A phenylalanine sits on an exposed loop of this target, a broad, greasy, aromatic ring with charged residues close by. What should a binder put around it? The target is a DUF177 domain-containing protein from Bacillota, and the binder is a nanobody, a single antibody domain that reaches its target mainly through three loops, CDR1, CDR2 and CDR3. Structures and outcomes alike are computed here; nobody has measured whether any of these designs binds.

Target sequence: MIPEIDVRGCIARKTLEGTLAFSYEADESLLDIPFVKFAGPVRAELTYRIFDDFTVEVKGTLAFRLEGSCSRCLEETSSDIVYEAEGYFARGEDDGETYGYTNGKVLLDDFLRDTLMFALPPRLLCKACEQWENE
Starting nanobody: QVQLQESGGGLVQAGGSLRLSCAASGYTSSITIMGWYRQAPGKEREFVAAIRRNGKPFYADSVKGRFTISRDNAKNTVYLQMNSLKPEDTAVYYCAAGSFGSSFKLYWGQGTQVTVSS

Here is the predicted structure of the unmutated complex.
Amino acid sequence: MIPEIDVRGCIARKTLEGTLAFSYEADESLLDIPFVKFAGPVRAELTYRIFDDFTVEVKGTLAFRLEGSCSRCLEETSSDIVYEAEGYFARGEDDGETYGYTNGKVLLDDFLRDTLMFALPPRLLCKACEQWENE
Amino acid sequence: QVQLQESGGGLVQAGGSLRLSCAASGYTSSITIMGWYRQAPGKEREFVAAIRRNGKPFYADSVKGRFTISRDNAKNTVYLQMNSLKPEDTAVYYCAAGSFGSSFKLYWGQGTQVTVSS
């Protein structure tokens, strides 16, 4: 279950930063690699900070596991991925540089989807093939 | 625990067509993707096409527009319609099935020869 940030409540209590730790099921349609699937949920470990202009900074990590056939050698393999996430939210509508929010609540769904899209590799490689490619 | 049986290979002239079939049997409930790889003499096995249970297809660039993958839902059978065949398509074609049970397992068929003469 993806939580939201209650900015209005945070301001009222003068608690201008916090943490969110949760898991959610990835949208399999984002994965464009044959013979590969998500192995379990995405784990999000995020911190947020609310600025004087009501901009909200969200930072942290997404961690997830892929399993399937190595795209090069075809051997069964898995990969654990940790991706650093960072996003900014401002009141109003999306403006291409920040995500918009209304009603004093930040919804993380679009941010998480976008972040996961950037986190996904174009291929799944076993450790041996990954090492060869990075040399 | 899973057996794959290919059929439909053979000899065809360049520009012709063939239709490959692959039926999965055994413990098939965890199979969520099936497809085809090929191996020409002296070359490594390469991806050709695959289709997820939900119908999403994948194609190698070298076959896009010429090959079409499809599946028969209840039979765990996939088909590869190969049109506009070229001598470069000559290879042994292997069916592959991905099973996502407690862990991922990749199953292979024994292969069917496709030969495209010029």

Residues are numbered by simple count along each chain. The loop phenylalanine is the target's Phe35. In the starting model, the binder surrounds it with Ile33 from CDR1, Ala50 from CDR2, Ala96 and Leu106 from CDR3, and Tyr37 from the framework. Beside it lie the target's Asp32, Ile33 and Pro34 on one side, and Val36, Lys37, Glu67 and Glu76 on strands. Each round changes the best design so far, called the reference, and asks how predicted binding responds.

The first round makes three changes to the binder: isoleucine 33 to alanine in CDR1, lysine 56 to arginine in CDR2, and phenylalanine 100 to leucine in CDR3. Tag the predicted binding of this variant: better, worse or tie? Worse, so the reference stands. Arg56 keeps Lys56's salt bridge with the target's Asp32 and its hydrogen bond to the backbone of Leu31. The losses are elsewhere: Ala33 no longer reaches the target's Pro34, and Leu100 keeps Lys37 but gives up Val36 and Glu67. Binder Lys105 also loses its salt bridge with Glu76. Smaller side chains probably cover less of the surface, though the round can't say which change costs most.

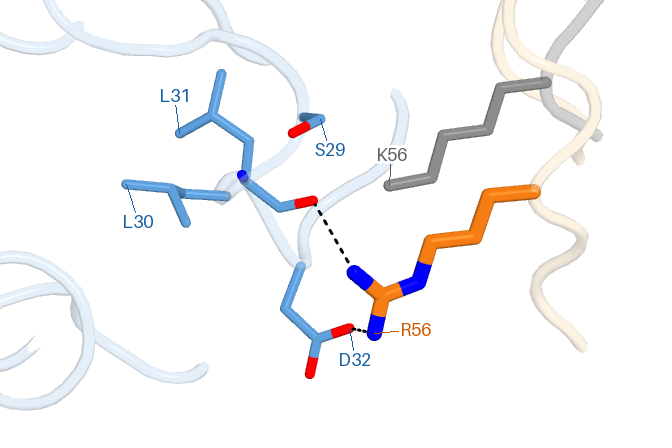
Binder lysine 56 to arginine, old side chain in gray and new one in orange, with the target's Ser29, Leu30, Leu31 and Asp32 in blue. In every panel, a dashed line is a polar contact in that particular model; a bond that most other predictions lack is treated as absent in the text.

Now take the same reference and change lysine 56 to arginine, phenylalanine 100 to leucine, and glycine 101 to serine, the last two in CDR3. Would you keep this variant or drop it? Drop it; predicted binding suffers badly, and the reference is unchanged. The model no longer finds a dependable placement for the binder, so there are no new contacts to read. Gly101 had no lasting contact with the target to lose. Serine's extra bulk may disturb the CDR3 loop, but that is only a guess, because the three changes arrive together.

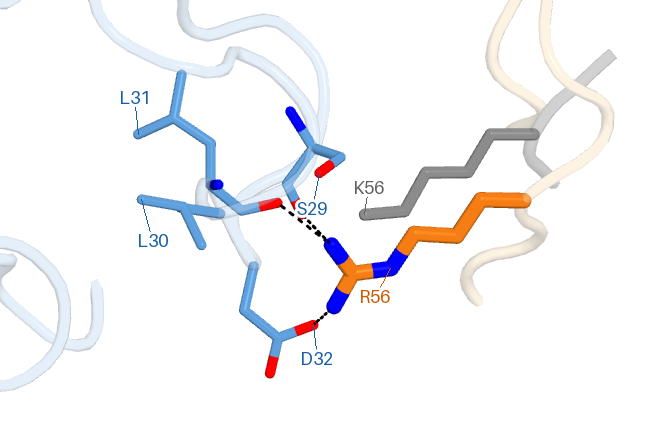
Binder lysine 56 to arginine, with the target's Ser29, Leu30, Leu31 and Asp32.

The next round has a single change, arginine 52 to tryptophan in CDR2. What would you anticipate for predicted binding? An improvement, and this variant becomes the reference. The arginine's side chain was hydrogen bonding to the target's backbone at Glu28, Leu31 and Val36. Tryptophan gives all of that up and lies instead against Phe35, Val36 and Lys37, while binder Phe100 and Phe104 both gain contact with Phe35. The likely reason is that a large aromatic side chain suits a greasy, aromatic patch better than a charged one does.

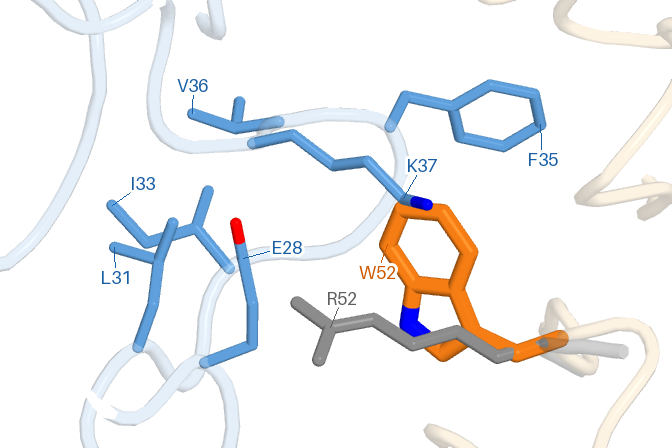
Binder arginine 52 to tryptophan, with the target's Glu28, Leu31, Ile33, Phe35, Val36 and Lys37.

Phenylalanine 100 to arginine, in CDR3, is the next change. Does this variant show enhanced predicted affinity over the reference? No, it is greatly diminished, and the reference stays. Phe100 had been touching the target's Phe35, Val36, Lys37 and Glu67. With arginine there, the model can't place the complex with any assurance. A plausible reason is that a charged side chain is a poor replacement for an aromatic one against Phe35 and Val36.

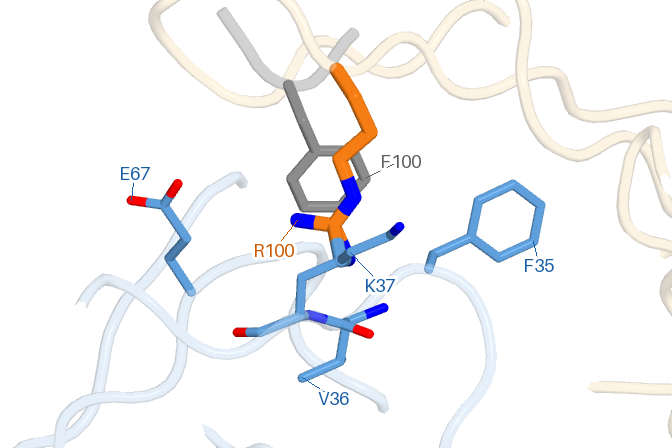
Binder phenylalanine 100 to arginine, with the target's Phe35, Val36, Lys37 and Glu67.

Consider glycine 35 to serine, at the CDR1 end of the binding face. Better, worse or tie, by prediction? Far worse; the reference is kept. Gly35 only grazes the target's Phe35, and the variant yields no reliable arrangement to compare. The contacts therefore don't explain so large a drop. Perhaps even a small added side chain crowds this spot.

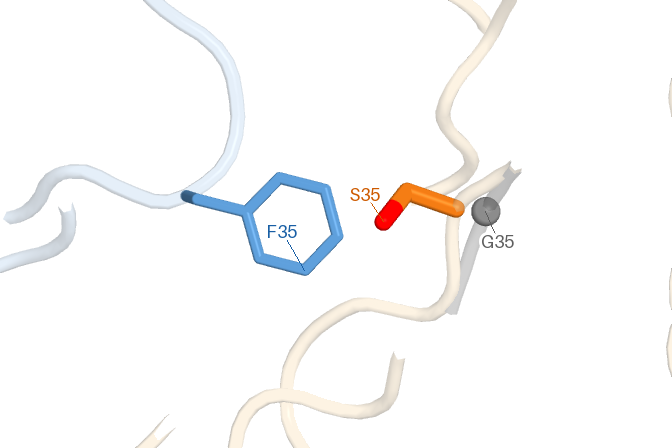
Binder glycine 35 to serine, laid onto the earlier design's pose, with the target's Phe35.

Three changes come next: isoleucine 33 to leucine in CDR1, tryptophan 52 to isoleucine in CDR2, and leucine 106 to histidine in CDR3. Keep or drop? Drop it; predicted binding falls sharply, and the reference holds. Before the changes, Ile33 touches the target's Pro34 and Phe35, Trp52 covers Phe35, Val36 and Lys37, and Leu106 rests on Phe35 while its backbone hydrogen bonds to Glu76. Afterward the predicted interface is too uncertain to interpret. Losing the broad tryptophan and placing a more polar histidine by Phe35 could both hurt, but nothing here separates them.

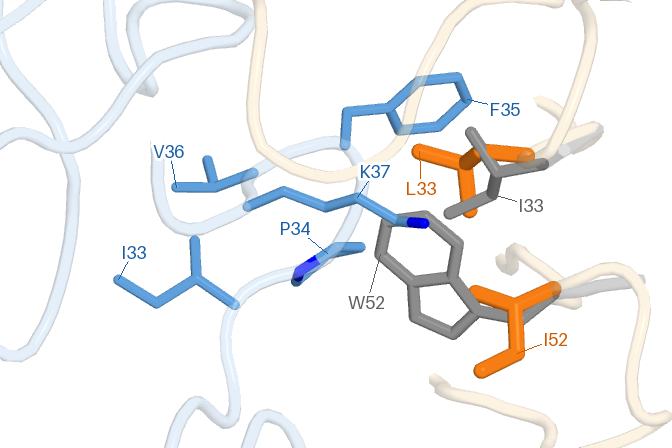
Binder tryptophan 52 to isoleucine and isoleucine 33 to leucine, laid onto the earlier design's pose, with the target's Ile33, Pro34, Phe35, Val36 and Lys37.

Suppose glycine 35 becomes arginine, alanine 96 becomes phenylalanine, and phenylalanine 104 becomes methionine. What result would you expect for binding? A steep predicted decline, leaving the reference as it was. Ala96 sits against the target's Phe35, and Phe104 spans Phe35, Glu67, Gly68, Ser69 and Glu76. None of this can be traced in the variant, whose pose is unresolved. Two much larger side chains near Phe35 may simply not fit, though the loss of Phe104 is tangled up with them.

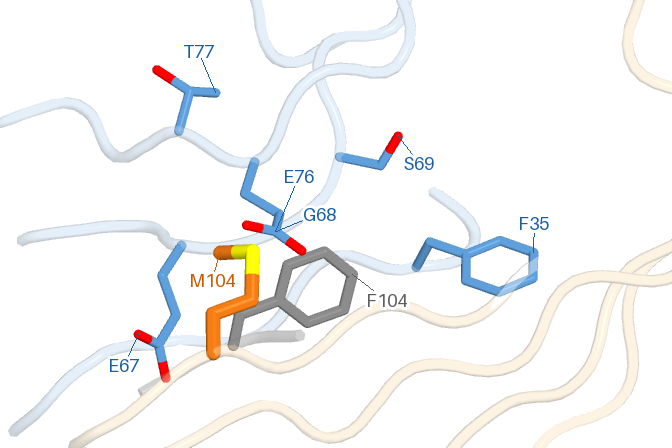
Binder phenylalanine 104 to methionine, laid onto the earlier design's pose, with the target's Phe35, Glu67, Gly68, Ser69, Glu76 and Thr77.

Isoleucine 33 to alanine returns, this time alone. Does the variant show enhanced predicted affinity over the reference? No, it is far lower, and the reference remains. The binder's Ile33 touches the target's Pro34 and Phe35, and alanine leaves the model without a firm pose. The shorter side chain probably fills too little of the space beside those two residues.

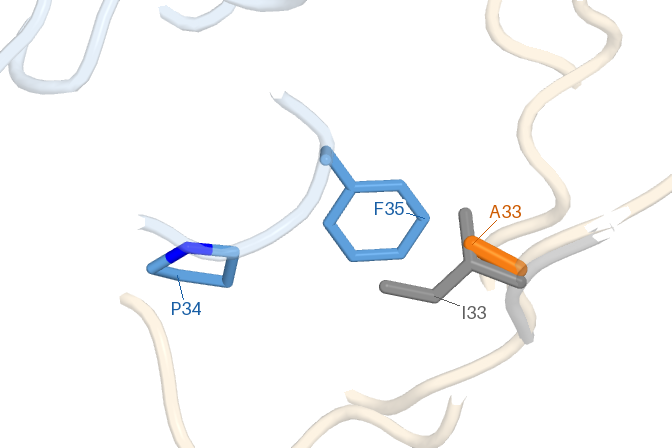
Binder isoleucine 33 to alanine, with the target's Pro34 and Phe35.

The following round combines alanine 50 to asparagine in CDR2 with alanine 96 to leucine and phenylalanine 104 to serine in CDR3. Would you tag it better, worse or tie? Much worse in the prediction, so the reference carries on. Ala50 and Ala96 both lie against the target's Phe35, and Phe104 reaches from there to Glu76. The variant's binding mode can't be made out. Serine is too small and polar to stand in for phenylalanine, which may be part of the trouble, but the blame can't be divided.

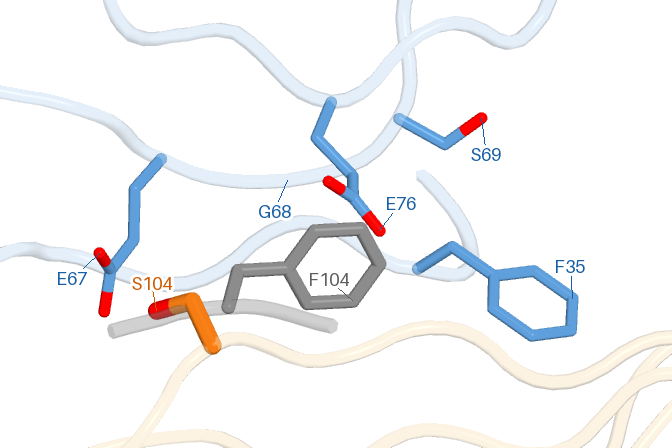
Binder phenylalanine 104 to serine, laid onto the earlier design's pose, with the target's Phe35, Glu67, Gly68, Ser69 and Glu76.

Next, leucine 106 to methionine in CDR3, on its own. Keep it or drop it? Keep it; predicted binding improves, and the variant becomes the reference. Leu106 touched the target's Phe35, with its backbone hydrogen bonded to Glu76. Met106 preserves both and adds side-chain contact with Ser69 and Glu76. Methionine's longer, flexible, still greasy side chain probably accounts for the extra reach.

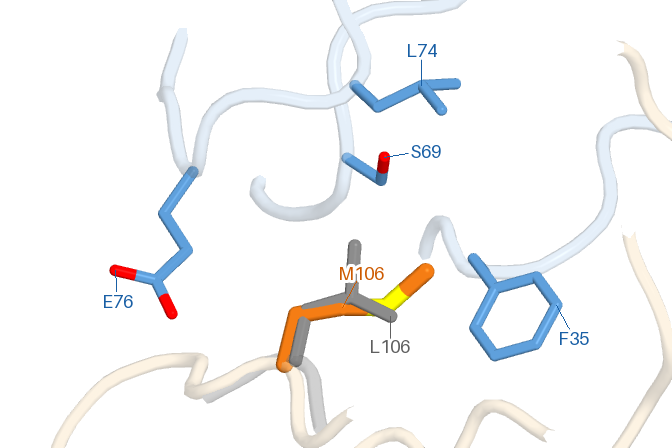
Binder leucine 106 to methionine, with the target's Phe35, Ser69, Leu74 and Glu76.

What would you anticipate from phenylalanine 58 to tyrosine in CDR2? Essentially no predicted change, and the reference is not replaced. Phe58 touches the target's Asp32, Ile33 and Pro34; Tyr58 keeps Asp32 and Pro34 but lets go of Ile33. The two side chains share an aromatic ring, which may be why so little shifts.

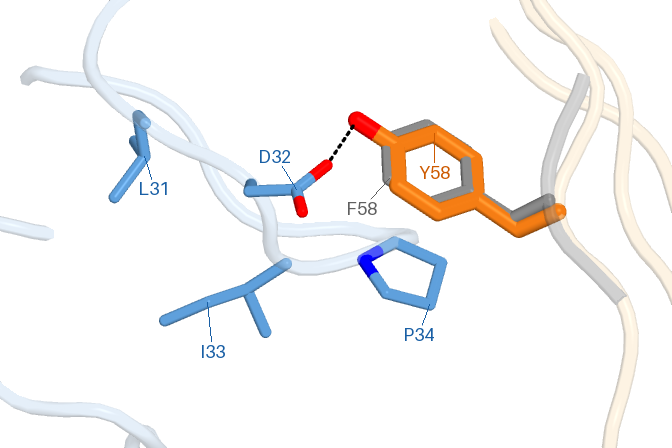
Binder phenylalanine 58 to tyrosine, with the target's Leu31, Asp32, Ile33 and Pro34.

Back in CDR3, phenylalanine 100 is changed to methionine. Is predicted affinity enhanced over the reference? No, it is severely diminished, and the reference stays put. Phe100 met the target's Phe35, Val36, Lys37 and Glu67, whereas Met100 meets only Lys37. Binder Trp52 loses Phe35 as well. Greasiness alone doesn't seem to be enough here; the flat aromatic ring appears to matter.

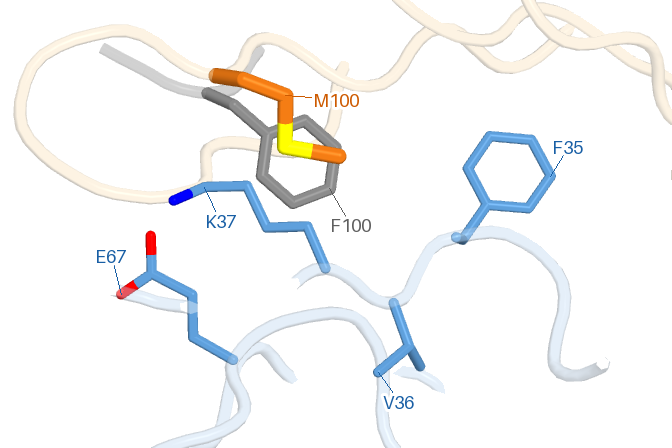
Binder phenylalanine 100 to methionine, with the target's Phe35, Val36, Lys37 and Glu67.

Another round of three changes: threonine 32 to aspartate in CDR1, then arginine 53 to lysine and phenylalanine 58 to histidine in CDR2. Better, worse or tie? Better, by prediction, and all three changes pass into the reference. Yet the listed contacts hardly move. Residue 32 stays at the edge of the target's Lys37, residue 53 has no steady contact before or after, and His58 touches the same Asp32, Ile33 and Pro34 as Phe58 did. Aspartate's negative charge near Lys37 might help, but the contacts don't show it, and no single change can claim the gain.

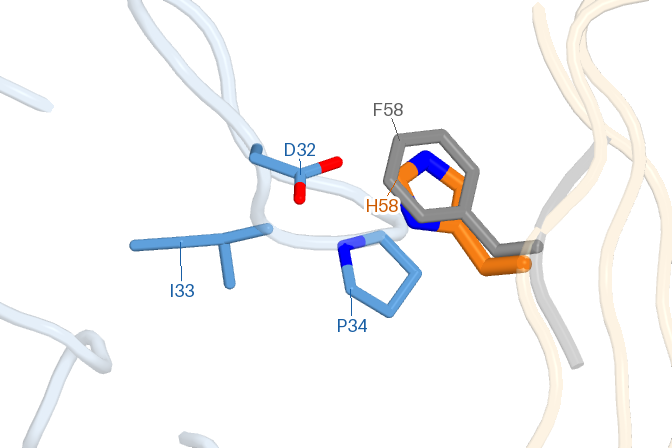
Binder phenylalanine 58 to histidine, with the target's Asp32, Ile33 and Pro34.

Phenylalanine 100 to aspartate is tried next. Would you keep it or drop it? Drop it; binding is predicted to suffer. The reference is unchanged. Asp100 does form a salt bridge with the target's Lys37, but the contacts with Phe35, Val36 and Glu67 vanish. Around it, binder Trp52 loses Pro34, and Phe104 loses Ser69 and Glu76. One new charge pair probably can't repay the lost aromatic surface.

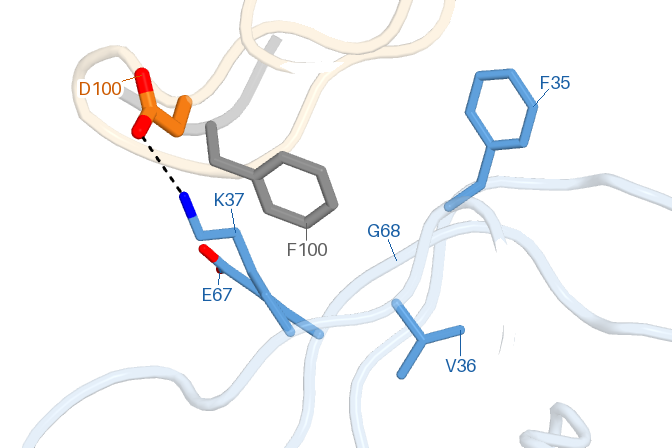
Binder phenylalanine 100 to aspartate, with the target's Phe35, Val36, Lys37, Glu67 and Gly68.

Finally, take tryptophan 52 to phenylalanine and lysine 56 to valine in CDR2, with phenylalanine 104 to histidine in CDR3. What outcome would you anticipate? A large predicted decline, so the reference survives. Trp52 covers the target's Pro34, Phe35 and Lys37, Lys56 pairs with Asp32, and Phe104 spans Phe35 to Glu76, with its backbone hydrogen bonded to Glu67. The variant gives no trustworthy view of what replaces them. Valine can't form a salt bridge, which is one likely cost among three entangled changes.

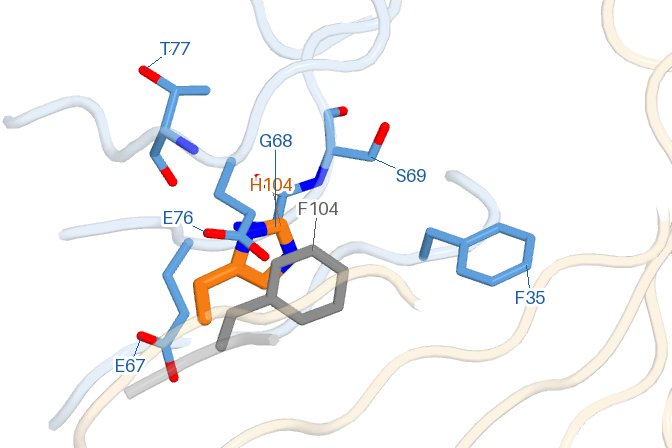
Binder phenylalanine 104 to histidine, laid onto the earlier design's pose, with the target's Phe35, Glu67, Gly68, Ser69, Glu76 and Thr77.

The overall best is therefore the reference carrying Asp32, Trp52, Lys53, His58 and Met106, predicted to bind far better than the starting design.

Best design: QVQLQESGGGLVQAGGSLRLSCAASGYTSSIDIMGWYRQAPGKEREFVAAIWKNGKPHYADSVKGRFTISRDNAKNTVYLQMNSLKPEDTAVYYCAAGSFGSSFKMYWGQGTQVTVSS

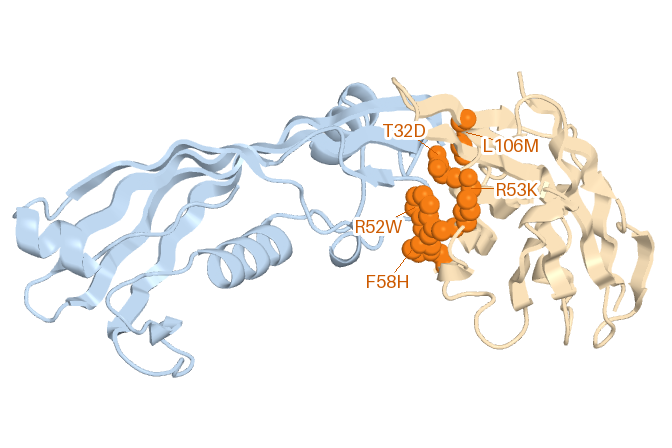
The whole complex of the final design, target in pale blue and binder in pale orange, with the side chains that differ from the start as orange spheres.

What, then, does this target want from a binder? The predictions favor an aromatic and greasy enclosure around its Phe35. At binder position 100 they favor phenylalanine: arginine, methionine and aspartate each fail alone, and leucine appears only in losing combinations. Position 52 favors tryptophan over arginine; isoleucine and phenylalanine were tried there only in losing company. Position 106 favors a long, greasy methionine over leucine. Position 33 favors isoleucine, since alanine alone is costly. Phenylalanine at 104 looks valuable, though its replacements were never tested alone.

Space matters too. Glycine at 35 is favored, as even serine is predicted to do great harm. Small alanines at 50 and 96 look sensible, with the caution that larger residues there were tried only in groups. At the edge, Lys56 offers a charge partner for the target's Asp32; arginine can keep that pairing, but its own effect was never isolated. Position 58 is more tolerant: tyrosine matches phenylalanine, and histidine belongs to a winning trio whose credit stays shared with Asp32 and Lys53. Above all, the predictions advise against trading aromatic cover of Phe35 for a lone charge.